# Designing a minibinder for elongation factor 1-beta

A lone phenylalanine, set in a loop among acidic residues, marks the site considered here on elongation factor 1-beta from Nanoarchaeota. The binder is a miniprotein of 87 residues.

Target sequence: MGRYVVITLKISPNDVDVDLEKVNEKVKEIIKNFGGQYLSHEIQPIAFGLNSLNVKFLYPDQEFNEEELLNQINSIEGVSSSEVISVSLAQL

Starting binder: SNNAPVELEISLAGLSAEQRKATRRVLRDRAVRRRIADLFMVLVRASLARRAPGLSPEELAEKRAGLPDYRERIVRILLRLGRSASQ

This is the structural model for those sequences.
């Protein structure tokens, strides 16, 4: 029996020309390799032409290497930075 | 699917980038994480009447006494948020 959290990532591109849908596809694969389940994404405007990519995924409520996850995401071409901005408990 | 109700969310999304950095620095302190988790647990217990409005006082007291202690999970969430910026 496992308990889960929903984790939200905010991923910022290094240029207005970065294809965030392609970034999202690579993020999905990284999440799967870490044992998470991709749920959804949203592209949010920040400023004139610049957007961020927010990704939600499900993960077992256990320790995992957040630093390595973010390091792999930051290695995607066109990504400037990434961070966890929200965590939710499923069923309190 | 994965549509289980969200029972508790802790989010930095409403903060500026500078505020997120400052908040993450504060969350590196274990004593701070413990105190925040204690507060959240008080708030969870206090909110139960709003979330279950049809309960008698006796039923509400029983539900409050039976609530799991979520503080260990909350501490883990706070630690993740404190660790979680690449630069």
């Amino acid at each position: 029996m496992g308990r889960y959290v929903v984790i939200t990532l905010k991923i910022s591109p290094n240029d207005v020309d970065v294809d965030l849908e392609k970034v999202n596809e690579k993020v999905k694969e990284i999440i799967k390799n870490f044992g998470g389940q991709y749920l959804s994404h949203e592209i949010q405007p920040i400023a004139f032409g610049l957007n961020s990519l927010n990704v939600k995924f499900l993960y077992p409520d256990q320790e995992f290497n957040e630093e390595e996850l973010l390091n792999q995401i930051n290695s995607i071409e066109g990504v400037s930075s990434s961070e966890v901005i929200s965590v939710s408990l499923a069923q309190l | 699917s994965n549509n289980a109700p969200v029972e508790l969310e802790i989010s930095l999304a409403g903060l500026s980038a500078e505020q997120r950095k400052a908040t993450r620095r504060v969350l590196r302190d274990r004593a701070v994480r413990r105190r925040i988790a204690d507060l959240f647990m008080v708030l969870v217990r206090a909110s139960l009447a709003r979330r279950a409005p049809g309960l008698s006082p006796e039923e509400l007291a029983e539900k409050r006494a039976g609530l799991p202690d979520y503080r260990e999970r909350i501490v883990r969430i706070l630690l993740r948020l404190g660790r979680s910026a690449s630069q």

Every structure and every verdict on binding here is computed, and none is measured.

At the start, the binder's strand pairs with the target's strand from Ile85 to Leu89. Binder helix 1 meets target Glu83, and helix 3 reaches the loop holding target Phe64. Each design mutates the parent, meaning the best binder so far, and is compared with it.

## 1. P5L/R73M

Problem: Is P5L/R73M predicted to bind more strongly or more weakly than the parent?

Solution: Far more weakly, so the parent stays. Binder Pro5, in a loop, only grazes target Gln91, while Arg73 on helix 3 forms a salt bridge to target Asp61, hydrogen-bonds to the Tyr4 backbone and lies against Arg3 and Leu89. The mutant cannot be placed reliably. Losing the arginine's polar contacts is a plausible cause, but neither mutation is tested alone.

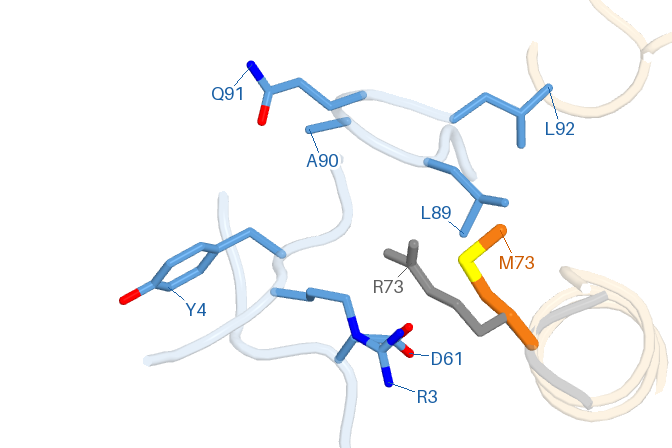
R73M overlaid on the parent's pose, with the old side chain gray, the new one orange and target residues, including Arg3, Asp61 and Leu89, blue. Only one of the repeated predictions is pictured each time, with dashes for its possible hydrogen bonds; a bond that most other predictions lack is treated as absent in the text.

## 2. S47H

Problem: What is the predicted net effect of S47H on binding?

Solution: A gain, and this design becomes the parent. Ser47 on binder helix 2 has no lasting contact, whereas histidine reaches target Gln91. Binder Val6 also engages Gln91, and binder Arg51 hydrogen-bonds to the backbone of target Leu92, although binder Leu8 and Glu9 lose some packing. The larger side chain probably helps secure the target's tail.

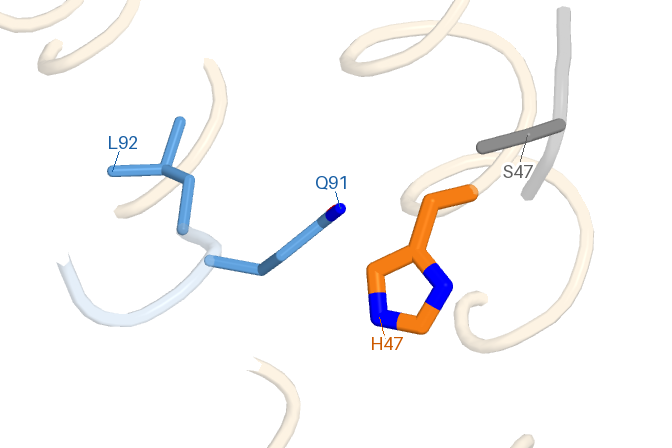
S47H with target Gln91 and Leu92.

## 3. R73D

Problem: Is any binding benefit expected from R73D?

Solution: None; it is a predicted liability and is dropped. Binder Arg73 pairs with target Asp61 while sitting near the like charge of Arg3. Aspartate reverses this, pairing with target Arg3 and crowding Asp61, and binder Val6 and His47 lose target Gln91. Complementing Asp61 seems the better of the two arrangements.

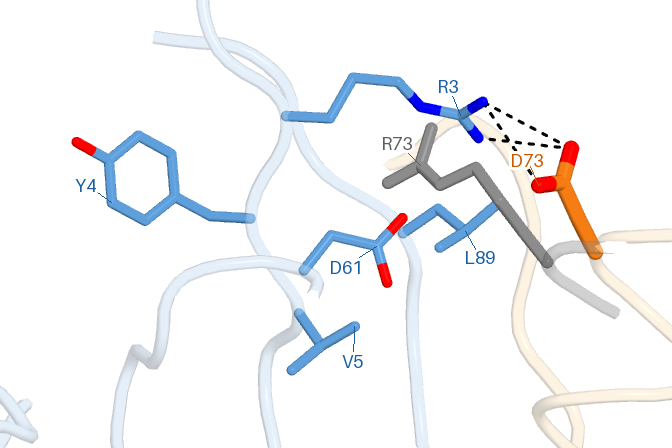
R73D with target Arg3, Asp61 and Leu89.

## 4. R51L

Problem: Is R51L modelled as a stronger or weaker binder than the parent?

Solution: Weaker, so Arg51 stays. From binder helix 2 it hydrogen-bonds to the backbone of target Leu92, which a leucine side chain cannot do. Leu51 finds no stable partner, and new packing of binder Val44 and Leu48 against Leu92 apparently fails to compensate.

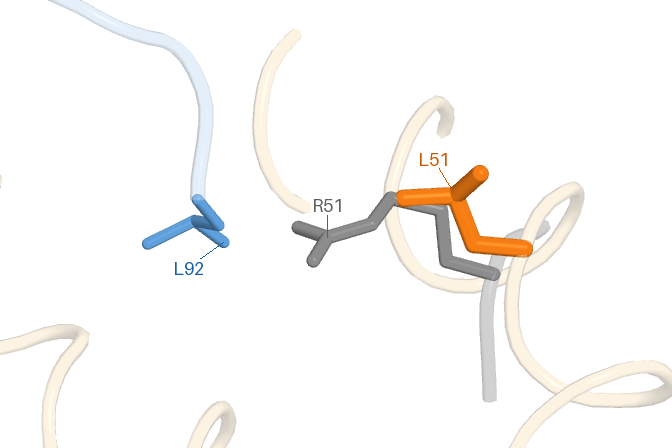
R51L with target Leu92.

## 5. L8Y/E9L

Problem: What does L8Y/E9L do to predicted binding overall?

Solution: It causes a large loss and is discarded. In the parent's strand, Leu8 pairs backbone to backbone with target Leu89, and Glu9 touches and hydrogen-bonds to target Ser86. The double mutant has no dependable binding position, and this design alone cannot apportion the blame.

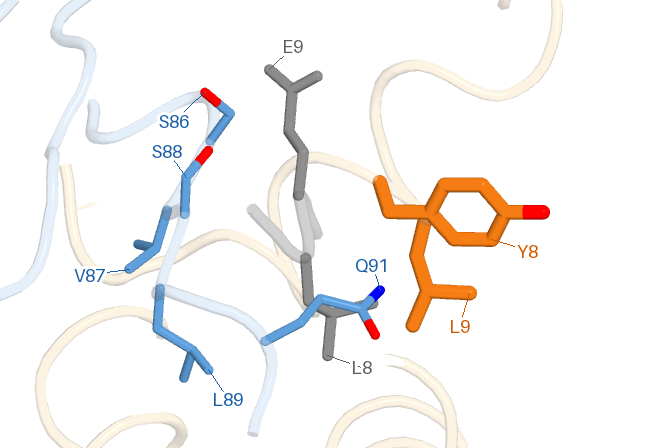
L8Y/E9L overlaid on the parent's pose, with target Ser86, Ser88, Leu89 and Gln91.

## 6. E9L

Problem: Does E9L alone offer any predicted binding benefit?

Solution: None; it is a severe liability, and the parent stays. Leucine cannot reproduce the hydrogen bond from binder Glu9 to target Ser86, and again no reliable complex emerges. E9L is therefore enough to account for design 5, leaving the effect of L8Y unknown.

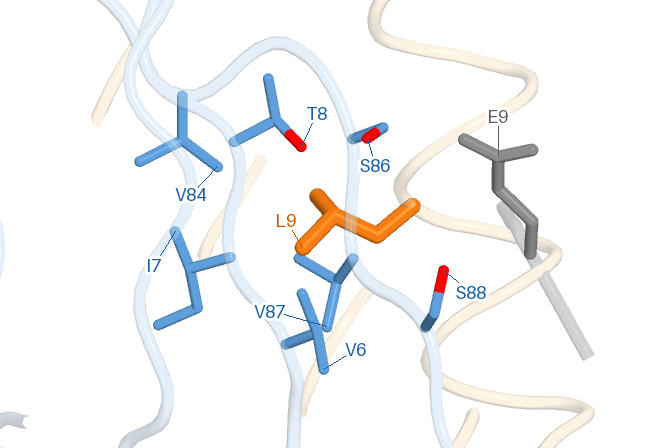
E9L overlaid on the parent's pose, with target Ser86, Val87 and Ser88.

## 7. R34E/I77H

Problem: Should R34E/I77H be expected to strengthen or weaken binding?

Solution: Strengthen it, and both mutations carry forward. On binder helix 3, His77 keeps isoleucine's packing against target Val87 and Leu89, adds Val5 and hydrogen-bonds to Asp61. A polar ring seems suited to this border between hydrophobic and acidic surface. Position 34 on helix 2 has no steady contact before or after, so histidine is the likelier contributor, though it is not isolated. Binder Glu9 meanwhile loses its hydrogen bond to target Ser86.

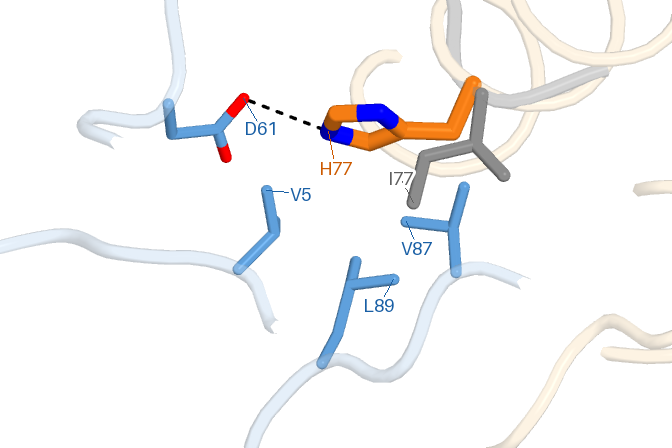
I77H with target Val5, Asp61, Val87 and Leu89.

## 8. L8I

Problem: What net change in computed binding follows L8I?

Solution: A loss, so binder Leu8 stays. Isoleucine preserves the backbone bond to target Leu89 but gives up packing against Gln91. Its branch lies closer to the backbone, which may deny it leucine's reach.

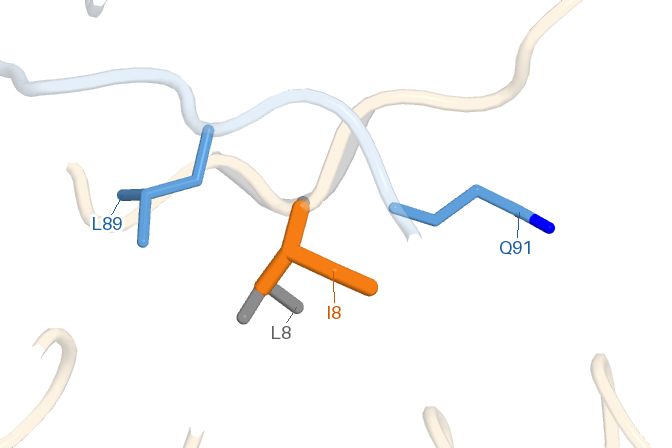
L8I with target Leu89 and Gln91.

## 9. R20F

Problem: Is there a modelled binding benefit from R20F?

Solution: None; it does great harm and is dropped. Arg20 on binder helix 1 lies against target Lys10, Glu83 and Ile85, forming a salt bridge with Glu83. Phenylalanine still touches the last two but loses the bridge, and binder Arg24 also loses its bonds to target Glu83 and Val84. Packing apparently cannot replace this charged network.

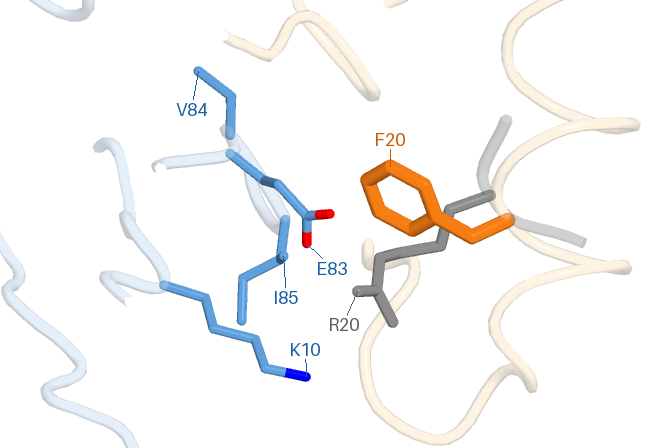
R20F with target Lys10, Glu83, Val84 and Ile85.

## 10. Q87R

Problem: Is Q87R a stronger or weaker predicted binder than the parent?

Solution: Neither; it is about on par and is not kept. The binder's last residue brushes target Ser81 as glutamine, and Ser80 and Ser81 as arginine. Such light contact probably gives the charge little to do.

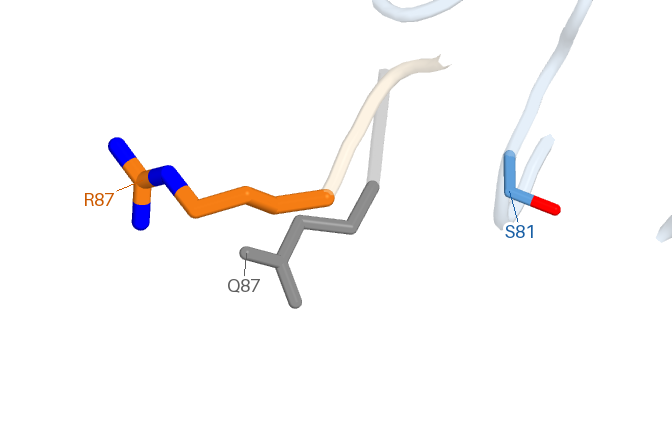
Q87R with target Ser81.

## 11. L8G

Problem: What is the expected net effect of L8G on binding?

Solution: A large loss, and the parent stays. Binder Leu8 pairs with target Leu89 and rests against Gln91, while the glycine mutant has no trustworthy placement. Glycine removes the side chain and probably loosens the strand, which would explain why it fares worse than isoleucine.

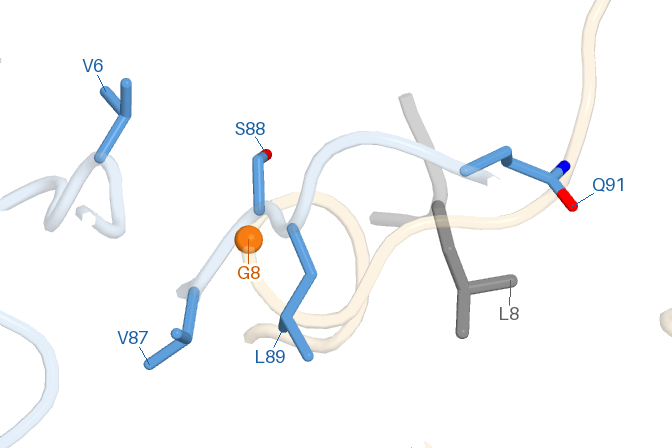
L8G overlaid on the parent's pose, with target Ser88, Leu89 and Gln91.

## 12. Y70L

Problem: Does predicted binding benefit from Y70L?

Solution: No, it suffers, so Tyr70 stays. This residue on binder helix 3 spreads across target Leu89 to Leu92 and hydrogen-bonds to the Ala90 backbone. Leucine holds none of these contacts, and binder Val6 and Leu8 each lose a contact with target Gln91. Both the ring and its hydroxyl plausibly matter.

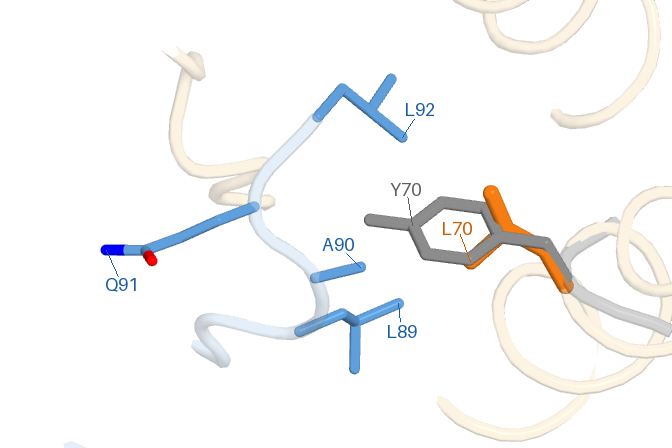
Y70L with target Leu89, Ala90, Gln91 and Leu92.

## 13. E7W

Problem: Is E7W computed to bind more strongly or more weakly than the parent?

Solution: More strongly, and it becomes the parent. Glu7 on the binder's strand touches target Ser88 and Leu89; tryptophan keeps both and adds target Val6 and Ala90. Binder His47 also gains a hydrogen bond to the backbone of target Leu92. The broad ring likely covers this mostly nonpolar patch better than a carboxylate can.

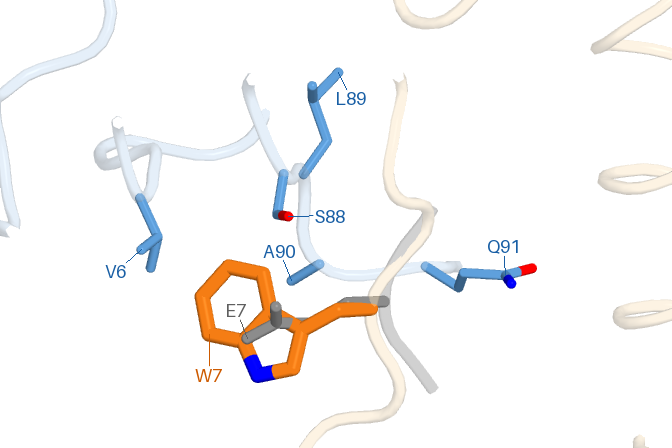
E7W with target Val6, Ser88, Leu89 and Ala90.

## 14. W7Y/R83K

Problem: How does W7Y/R83K change predicted binding on balance?

Solution: It has no clear net effect, and the parent stays. Binder Tyr7 covers the same target residues as tryptophan, while Lys83 on helix 3 loses arginine's salt bridge to target Glu63. That bridge looks dispensable, unless the mutations offset each other.

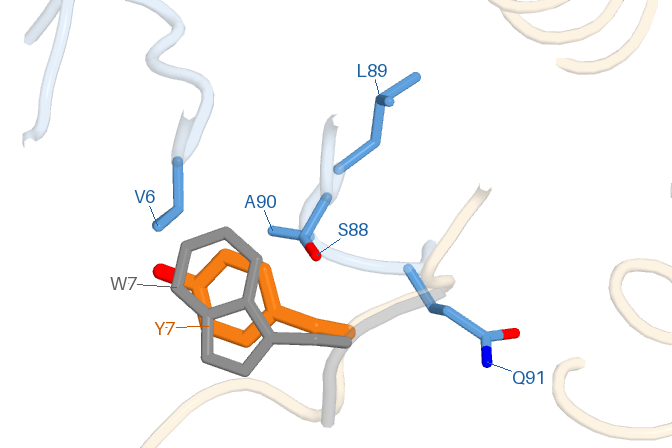
W7Y with target Val6, Ser88, Leu89 and Ala90.

## 15. E9M

Problem: Is any binding benefit predicted for E9M?

Solution: None; it is a major liability and is discarded. Binder Glu9 now only skims target Lys56 and Ser86 to Ser88, yet methionine, like leucine earlier, leaves no convincing complex. The contacts do not explain this, though both replacements trade a charge for a hydrophobic side chain.

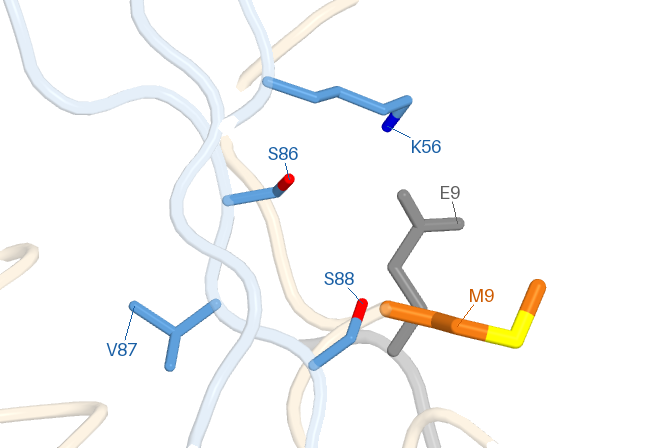
E9M overlaid on the parent's pose, with target Lys56, Ser86, Val87 and Ser88.

## 16. L12M

Problem: Does L12M make modelled binding stronger or weaker?

Solution: Neither, so the parent stays. Either residue in this binder loop makes the backbone hydrogen bond to target Ile85, which may be why the swap is tolerated. Binder Glu9 regains its bond to target Ser86 without evident benefit.

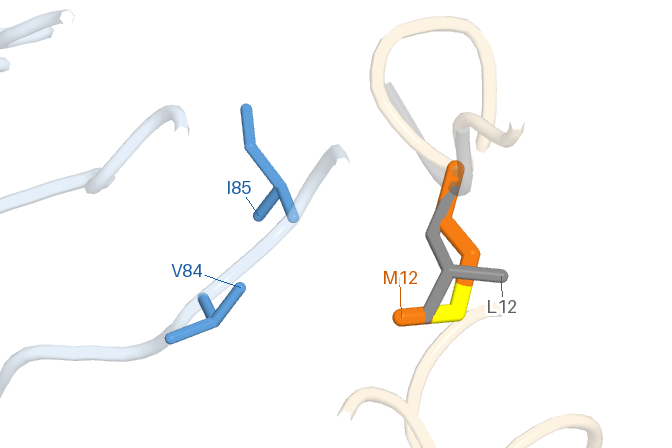
L12M with target Val84 and Ile85.

## 17. W7Y

Problem: What is the computed net effect of W7Y alone on binding?

Solution: Essentially none, and binder Trp7 stays. Tyrosine keeps target Ser88, Leu89 and Ala90, though here it misses target Val6, and binder Ser86 loses its bond to target Asn74. Either aromatic ring seems adequate, which suggests that R83K in design 14 is also roughly neutral.

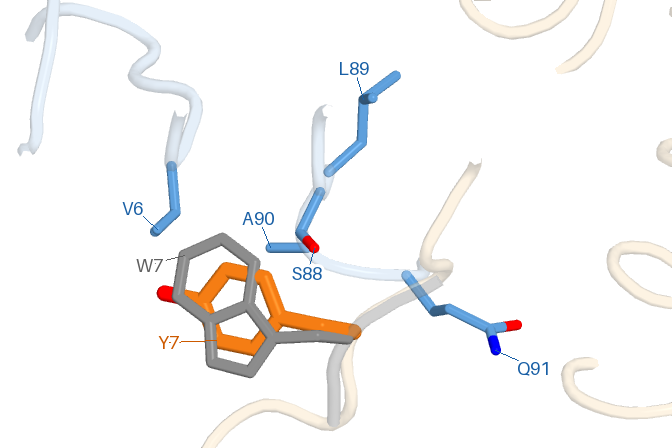
W7Y beside target Val6 and Ser88 to Gln91.

## 18. H77T/R80L

Problem: Does H77T/R80L bring any expected binding benefit?

Solution: No benefit and no harm, so the parent stays. On binder helix 3, Thr77 retains only target Val87, losing Val5, Leu89 and the bond to Asp61. Binder Leu80 still lies against target Phe64 and Glu66 but lacks arginine's bonds to Gln62 and Glu66. The contacts leave unclear why these losses cost so little; one mutation may compensate for the other.

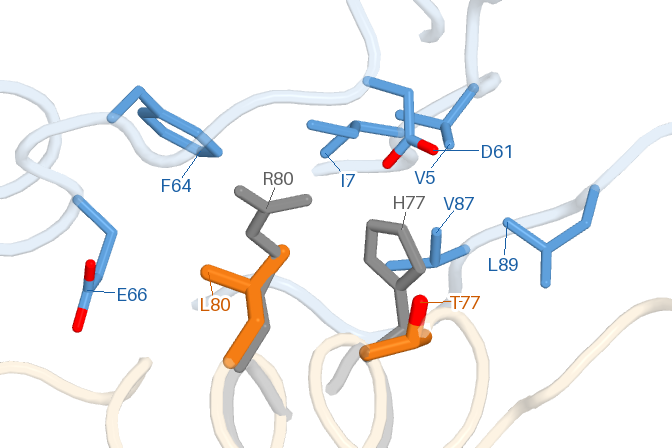
H77T/R80L with target Val5, Asp61, Phe64, Glu66 and Val87.

## 19. I10S

Problem: Is I10S predicted to be a stronger or weaker binder than the parent?

Solution: Far weaker, and it is dropped. Ile10 on the binder's strand pairs with the backbone of target Val87, and the serine mutant cannot be positioned with confidence. Serine could make the same bond, so isoleucine's role may be to keep the strand in shape.

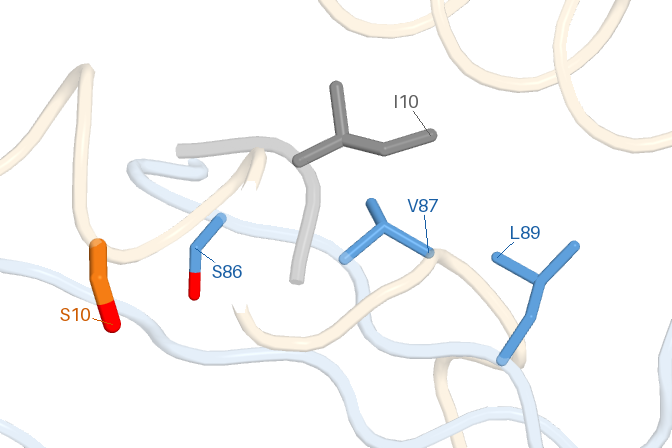
I10S overlaid on the parent's pose, with target Ser86, Val87 and Leu89.

## The resulting binder

The best overall is design 13, which carries E7W/R34E/S47H/I77H. It is predicted to bind far better than the starting binder, with a confidently modelled interface.

Final sequence: SNNAPVWLEISLAGLSAEQRKATRRVLRDRAVRERIADLFMVLVRAHLARRAPGLSPEELAEKRAGLPDYRERIVRHLLRLGRSASQ

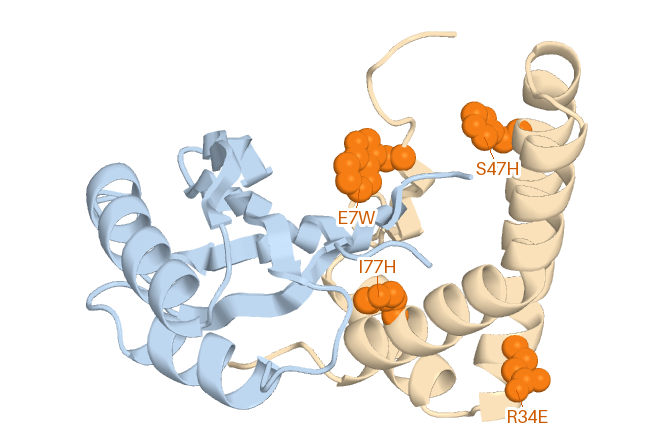
The whole final complex, with the target pale blue, the binder pale orange and the side chains that differ from the start as orange spheres.

## What this target wants

The predictions favor a binder strand that pairs with target Ile85 to Gln91 through the backbones of binder positions 6, 8, 10 and 12. Along it they prefer an aromatic ring at 7, leucine at 8, glutamate at 9 and isoleucine at 10.

Around the target's tail, they favor side chains that can both pack and hydrogen-bond: binder His47, Arg51 and Tyr70. They also favor arginine at binder positions 20 and 73, facing target Glu83 and Asp61 respectively. Binder His77 appears to suit the surface beside Asp61, but it is only ever changed alongside another residue and may not be essential.

The changes to avoid in the binder are hydrophobic replacements at 9, 20 and 51, leucine at 70, a negative charge at 73, isoleucine at 8, and very small residues at 8 or 10. The swaps tried at binder positions 12, 83 and 87 make little predicted difference.